Target, tRNA (guanine-N(7)-)-methyltransferase from Pseudomonadota: MTERPYRKVRSFVNRPGRLTNAQRRALNQLFPRWGIDFGAPIDMQDLFNRETTRVLDIGFGDGEALLTLAANNPTIDYLGIEVHEPGIGHLLLLLEQAGITNVRIIQHDAVEVISDMLLDCQFDAVNLFFPDPWPKKRHHKRRLIQPAFINDVSRILKANGLLHITTDWDNYAEHIRETLKKNGLFSLINEDKSLPLMCRPPTKFERRGKRLGHNVTDFYFCLK

Starting minibinder, 83 residues: EDEFIEIFAFLKKEFKKYNPKEFTLEDLAELLRKALKKFPDLSEEDLFRNINVLQAVPGMPKFSQEELDRVGDEVWKEYEKNR

In silico complex, binder last:
């Protein structure tokens, strides 16, 4: 049995958009304040300089949900990972305007960040809101939520850590449920909105989706 | 894009005129009406986008999502009627 030369399937595809002048300035001038260059492994204690609840936000998009969470929870520290420059620029502008100090960001592929930069047992929660669903069957390999990724997430979570996954694609919701069940490292638990780690701000598109009958599924998986 | 940041800055500036400890849902509705007057090209989706991030305005009281949705619906319906 011969192995083919392997091509790494990237879970996030950089989809460059047009940068506004403000976003370009933010990427150049504000990134050093909140940003971290991809590189050597980093300890979250060294990064945030305090011992408190820590959340990883994978693929924060335009960053508005992350901003809202950080503003509402000043005693929680957030690390965000994103590749989309317009989204990162947008978040940086908001972080400056709001004076947010409990967020850091890494502009890089999330799989590589988790593998190469993040240490074991560092996070109380991992948020994965609306990962790309890749609806065509031939593209399902591009879906971020695969067995290897779930193992990587389990490594960086603390005991009893929470994996919070959100999707509005029923097919992907089924895939997520099956993948986590086969993995066996997590228990699916009920929502409790009194817990800050289980609150997710609605997106700007959720109202339209709701009016059109689209379902949004939030999964709360607790590391066993 | 740049307009959203301008709207956020506007809301932050206008909110400074209020006592945060006495700020009500009706005051929030009035802030949103001021934003629609200042930025008349806002869509319904953009209005609710701004409502969702308003909680990041320094000193803004915490409102439930149900309260925010109700205020947004009221303000938008009123604005649409008068356009």
């Amino acid at each position: 049995m011969t192995e083919r030369p392997y091509r790494k399937v990237r879970s996030f595809v950089n989809r460059p958009g047009r940068l506004t002048n403000a976003q370009r300035r933010a990427l150049n001038q504000l990134f050093p304040r909140w940003g971290i260059d991809f590189g050597a492994p980093i300890d979250m204690q060294d990064l945030f300089n305090r011992e408190t609840t820590r959340v990883l936000d994978i693929g924060f998009g335009d960053g508005e949900a992350l901003l809202t969470l950080a503003a509402n929870n000043p005693t929680i520290d957030y690390l965000g990972i994103e590749v989309h420059e317009p989204g990162i620029g947008h978040l940086l502008l908001l972080l400056e305007q709001a004076g947010i100090t409990n967020v850091r960001i890494i502009q890089h592929d999330a799989v590589e960040v988790i593998s190469d930069m993040l240490l074991d047992c560092q996070f109380d929660a991992v948020n994965l809101f609306f990962p790309d669903p890749w609806p065509k069957k031939r593209h399902h390999k591009r879906r971020l939520i695969q067995p290897a990724f779930i193992n990587d997430v389990s490594r960086i979570l603390k005991a009893n850590g929470l994996l919070h996954i959100t999707t509005d694609w029923d097919n992907y919701a089924e895939h997520i449920r099956e993948t986590l069940k086969k993995n066996g490292l997590f228990s699916l638990i009920n929502e409790d909105k009194s817990l800050p780690l289980m609150c997710r701000p609605p997106t700007k598109f959720e109202r339209r989706g709701k009016r059109l009958g689209h379902n949004v599924t939030d999964f709360y998986f607790c590391l066993k | 894009e740049d307009e959203f940041i301008e709207i956020f800055a506007f809301l932050k500036k206008e909110f400074k005129k209020y006592n945060p400890k006495e700020f009500t849902l009706e005051d929030l509705a009035e802030l949103l009406r001021k934003a629609l007057k200042k930025f008349p090209d806002l869509s319904e989706e953009d209005l609710f986008r701004n409502i969702n991030v308003l909680q990041a305005v320094p000193g803004m009281p915490k409102f439930s999502q149900e309260e925010l949705d109700r205020v947004g619906d009221e303000v938008w319906k009123e604005y649409e009627k008068n356009r």

The site is mostly helical. On the target, L67, L93 and L94 offer nonpolar surface, bordered by E64, T68, N72, H90 and Q97, while K204, R207 and R208 form a basic patch. Binder helix 1 lies along the target stretch from H90 to A98. Binder helix 3 reaches from target L67 to the basic patch, which helix 4 also contacts. All structures here are computer models, and every effect on binding is predicted from them rather than measured.

Design 1 makes the substitution A56N in helix 3 of the starting binder, where the alanine packs against target L67. It ranks far worse than the starting sequence, which remains the working design. No reliable pose emerges, so the new contacts are unknown. A methyl group suits a close approach to leucine, and the larger, polar amide probably lacks either room or hydrogen-bond partners there.

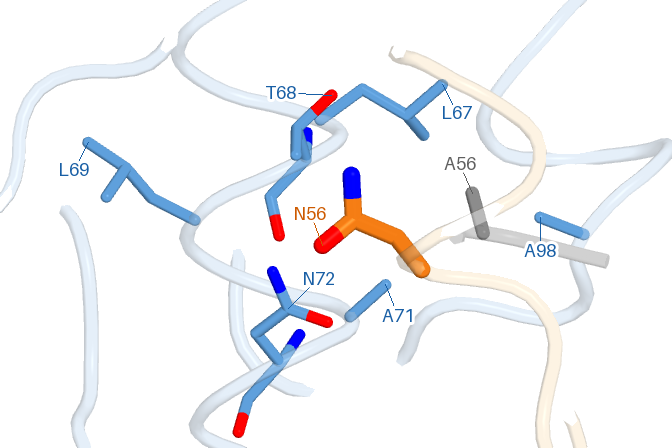
A56N laid onto the starting design's pose near target L67, T68, A71 and A98, with the old side chain gray, the new one orange and target residues blue. Only one of the repeated predictions is pictured each time, with dashes for its possible hydrogen bonds; only those that persist from model to model count as bonds in the text.

Design 2 introduces I5M in helix 1, replacing an isoleucine that rests on target L93 and L94. The predicted effect is positive, and this becomes the working design. Methionine touches the same leucines. Elsewhere, binder F4 loses contact with target L94, and binder E45 trades its salt bridge to target R208 for packing on K204. The contacts do not clearly explain the gain, although a flexible, unbranched side chain may fit the leucine surface more easily.

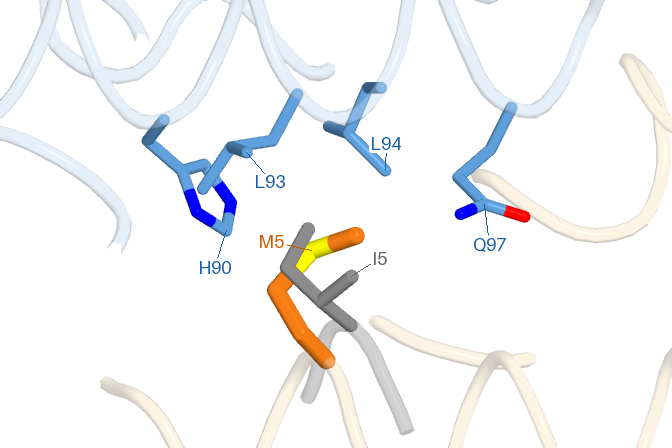
I5M with target H90, L93, L94 and Q97.

Design 3 combines F48H and N50L in helix 3. Binder F48 packs against target R207, whereas N50 has no consistent contact with the target. The pair ranks far better, and both substitutions are carried forward. H48 keeps the packing and adds a hydrogen bond to R207, while L50 stays out of the interface. Binder E45 regains its salt bridge to target R208 and binder V53 reaches target L94, but binder N52 loses its hydrogen bond to the target P202 backbone. A ring that can accept a hydrogen bond plausibly suits arginine, and leucine may stabilize the helix. Their contributions cannot be separated.

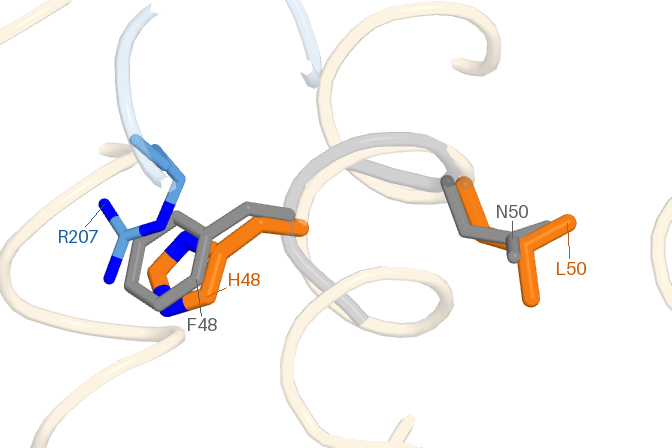
F48H and N50L with target R207.

Design 4 tests F39Y at a binder loop position that makes no lasting contact with the target. The ranking is essentially unchanged, and the working design keeps F39. Tyrosine also stays clear of the target, so its added hydroxyl presumably has little to contribute. The backbone hydrogen bond from binder N52 to target T68 disappears without an evident cost.

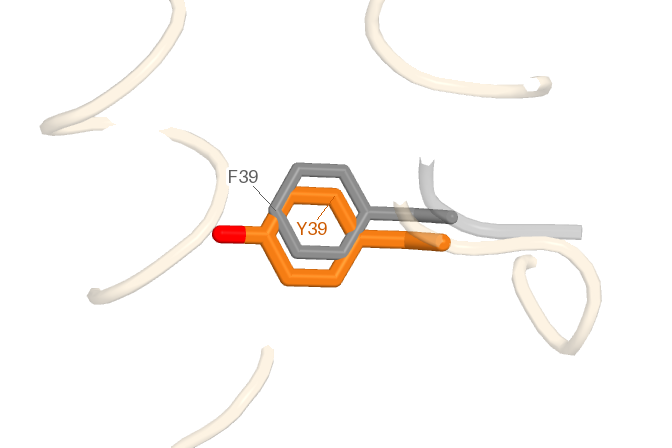
F39Y, with no target residue close enough to be drawn.

Design 5 pairs F4I with A9V in helix 1. In the working design, F4 lies against target H90 and A9 has no regular target partner. The predicted effect is strongly negative, and the pair is not adopted. I4 still touches H90, and V9 now packs on target Q97. Binder N52 recovers its bond to the target P202 backbone, while binder V53 leaves target L94. Loss of the aromatic ring is a possible cause, but this design alone cannot assign the penalty to either substitution.

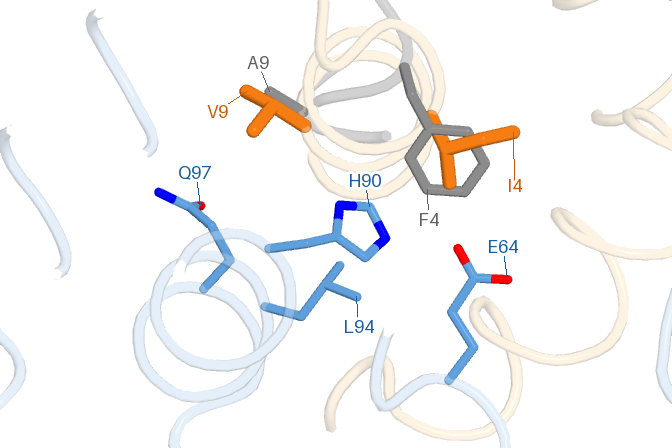
F4I and A9V with target E64, H90, L94 and Q97.

Design 6 makes F4I by itself, again replacing the ring that meets target H90. It ranks far worse than the working design and is set aside. The model cannot place this binder with confidence. F4I is therefore sufficient for a large predicted loss, and may account for the result of design 5. Isoleucine is hydrophobic, but its shorter, branched shape probably cannot reproduce the broad contact of a flat ring with histidine.

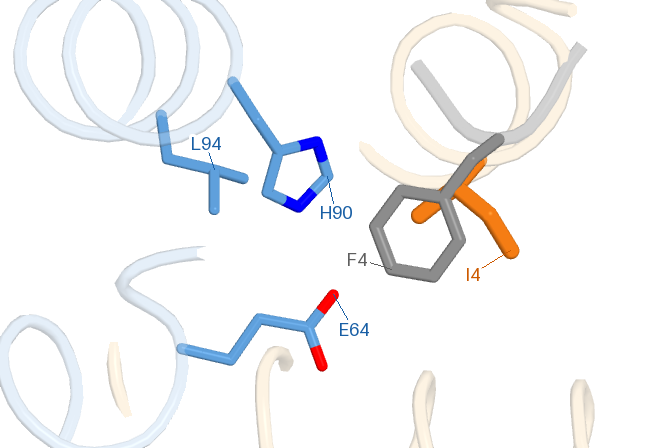
F4I with target E64, H90 and L94.

Design 7 carries V53I in helix 3, where valine sits against target E64, L67 and L94. The predicted effect is negative, so valine stays. Isoleucine keeps E64 and L67 but no longer touches L94, and binder N52 loses its backbone hydrogen bond to target T68. That bond also vanishes harmlessly in design 4, making it a weak explanation. The extra methylene may instead disturb an already snug fit.

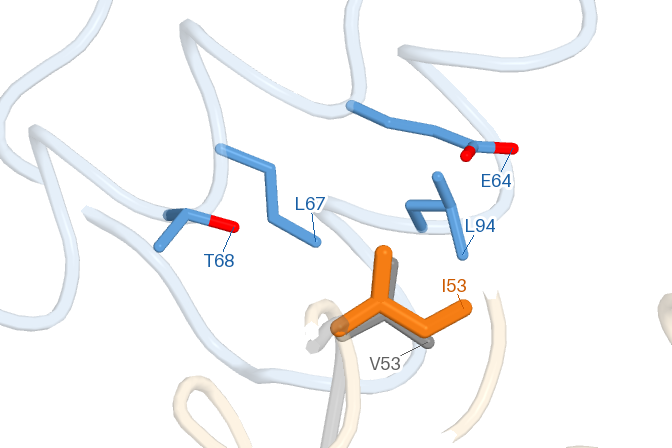
V53I with target E64, L67, T68 and L94.

Design 8 joins F4I to M5I, which restores the starting residue at position 5. Binder F4 contacts target H90, and M5 contacts target L93 and L94. This combination ranks far worse and is dropped. I4 only grazes target E64 and H90, while I5 packs on H90 as well as both leucines. Binder F8 gains target A98 and binder N52 bonds to the target P202 backbone, but binder V53 loses target L94. The neighboring isoleucine apparently cannot stand in for the ring, and each substitution runs against an earlier single-site result.

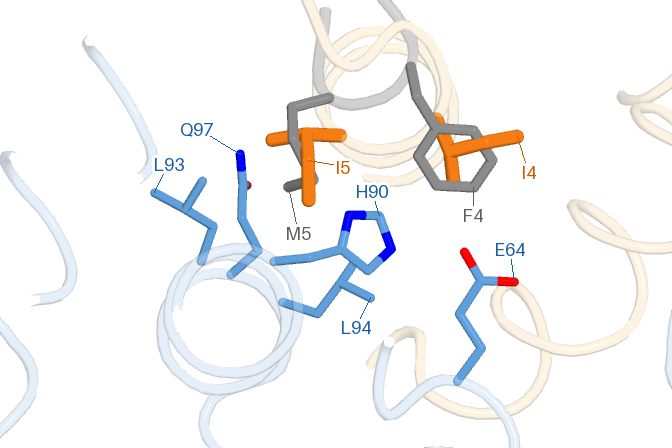
F4I and M5I with target E64, H90, L93, L94 and Q97.

Design 9 places D69N in helix 4. The aspartate, salt-bridged to target R207 in the starting binder, only brushes it in the working design. The variant ranks worse, and D69 is retained. N69 has no persistent target contact, and binder R49 is no longer close to the like charge of target K204. Because asparagine is similar in size but neutral, the result suggests that negative charge near the basic patch helps even without a firm salt bridge.

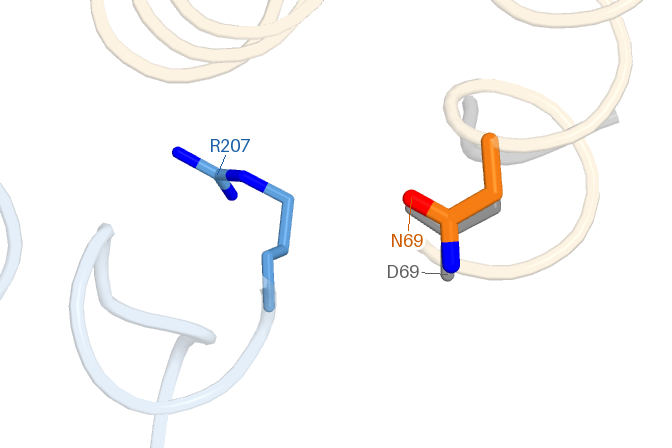
D69N with target R207.

Design 10 tries F4L, putting leucine in place of the phenylalanine on target H90. A large negative effect is predicted, leaving the working design as it is. No dependable pose is obtained. Leucine favors helices and branches farther from the backbone than isoleucine, yet it does not rescue the position. This points to the size or flatness of the ring as the likely requirement.

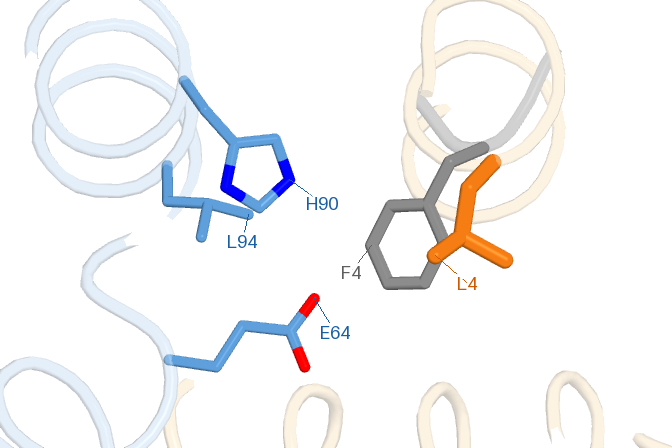
F4L with target E64, H90 and L94.

Design 11 changes both helix 1 and helix 3, with F4S and A56V. The original residues pack on target H90 and L67, respectively. It ranks far worse, and neither substitution is kept. The binder's placement is too uncertain to describe contacts. Serine removes most of the packing surface at position 4, and valine could crowd position 56, but the pair does not show how much each matters.

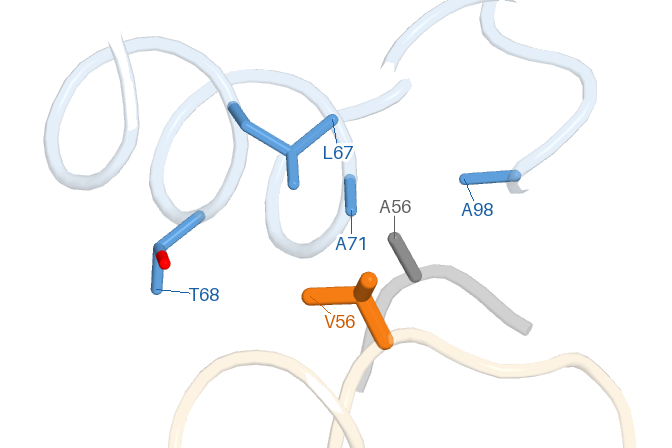
A56V with target L67, T68, A71 and A98.

Design 12 introduces R49P in helix 3. The arginine packs on target E64 and K204 and forms a salt bridge with E64, although it also brings its positive charge close to that of K204. The predicted effect is strongly negative, so R49 remains. The model settles on no credible pose. Proline removes the salt bridge and, lacking a backbone NH, may also distort the helix.

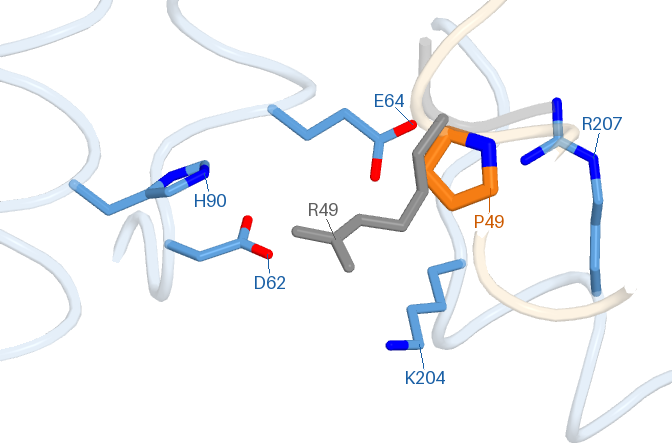
R49P with target D62, E64, H90, K204 and R207.

Design 13 replaces the same arginine, with its salt bridge to target E64 and packing on K204, through R49F. This too ranks far worse and is not carried forward. Again there is no trustworthy pose. Phenylalanine supplies bulk and is compatible with a helix, so backbone distortion is unlikely to explain both results. The shared loss of a long, positive side chain beside E64 is the simpler inference, and it appears to outweigh any relief of repulsion from K204.

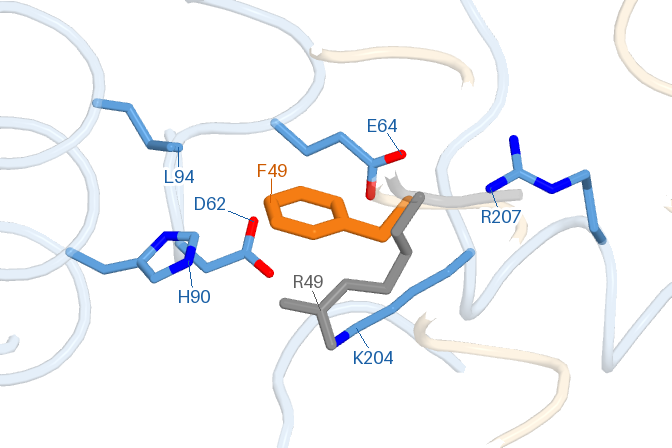
R49F with target D62, E64, H90, L94, K204 and R207.

Design 14 makes H48T, exchanging the histidine that both packs on and hydrogen-bonds to target R207. Its predicted effect is large and negative, and histidine is retained. Threonine packs on target K204 and R207 but makes no hydrogen bond to them. Binder F4 gains target E64 and binder N52 bonds to the target P202 backbone, while binder V53 loses target L94 and binder R49 no longer has K204's charge close by. A short, beta-branched residue probably offers the arginine neither the ring surface nor the reach of histidine.

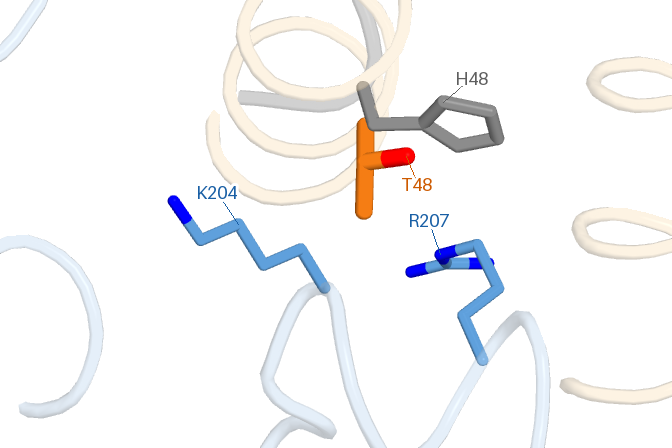
H48T with target K204 and R207.

Design 15 tests F4S alone at the contact with target H90. It ranks far worse, so the working design keeps phenylalanine. No pose can be assigned with confidence. A small, polar side chain presumably leaves H90 uncovered, consistent with the other replacements of this ring. Since F4S suffices for a large loss, design 11 says little about A56V.

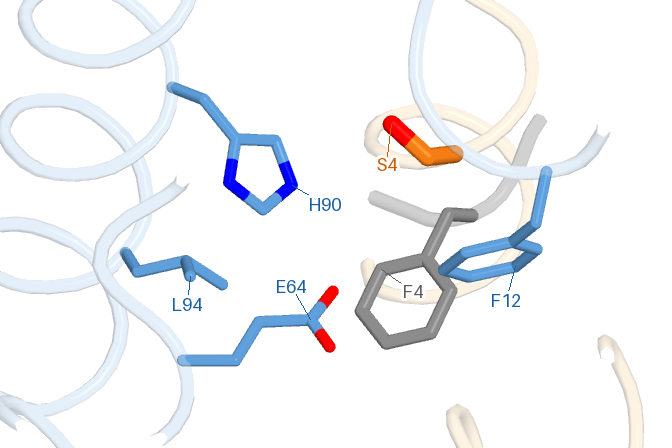
F4S with target F12, E64, H90 and L94.

Design 16 isolates A9V in helix 1, where alanine has no sustained contact with the target. The predicted effect is positive, and the variant becomes the working design. Valine packs on target Q97, and binder E1 gains contact with target T20. The hydrogen bond from binder N52 to target T68 and the packing of binder V53 on target L94 are both lost, so neither seems essential. The larger side chain probably extends the helix 1 contact surface, a benefit apparently masked by F4I in design 5.

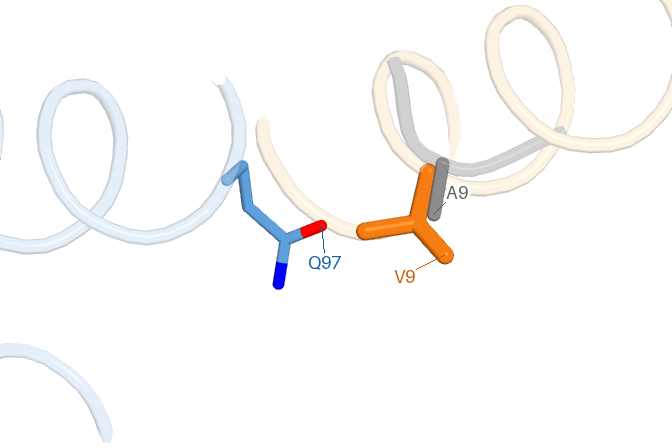
A9V with target Q97.

Design 16 is the best overall. It carries I5M, A9V, F48H and N50L, has a confidently modelled interface, and ranks far better than the starting binder.

Final sequence: EDEFMEIFVFLKKEFKKYNPKEFTLEDLAELLRKALKKFPDLSEEDLHRLINVLQAVPGMPKFSQEELDRVGDEVWKEYEKNR

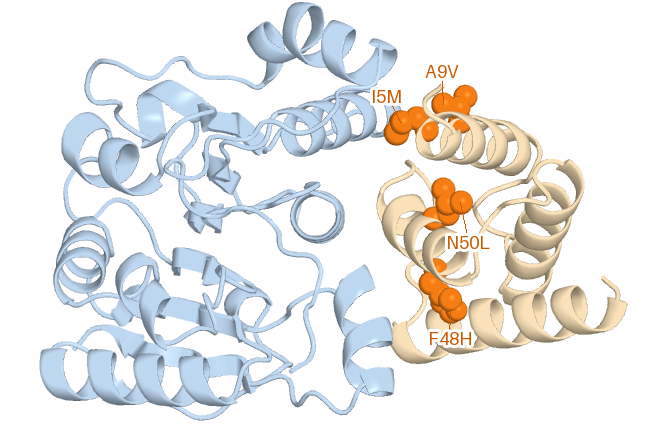
The whole final complex, with the target pale blue, the binder pale orange and the side chains that differ from the start shown as orange spheres.

Against this target, the predictions favor a largely nonpolar face on binder helix 1: an aromatic F4 on target H90, a flexible M5 on L93 and L94, and V9 on Q97. Binder F8 and K12 also engage target Q97, though neither is varied here. In helix 3, compact side chains are preferred against target L67, with valine at position 53 and alanine at 56.

The charged part of the site appears to need a long, positive R49 for target E64 and a ring at binder position 48 for R207. Histidine is the favored choice there, although its gain is seen only together with L50, and the final model retains its packing without the hydrogen bond. Acidic binder residues complement the basic patch, with E45 paired to target R208, D73 paired to R207, and aspartate preferred at position 69. The predictions disfavor aliphatic or small polar residues at binder position 4, isoleucine at 53, asparagine at 56 or 69, threonine at 48, and proline or phenylalanine at 49.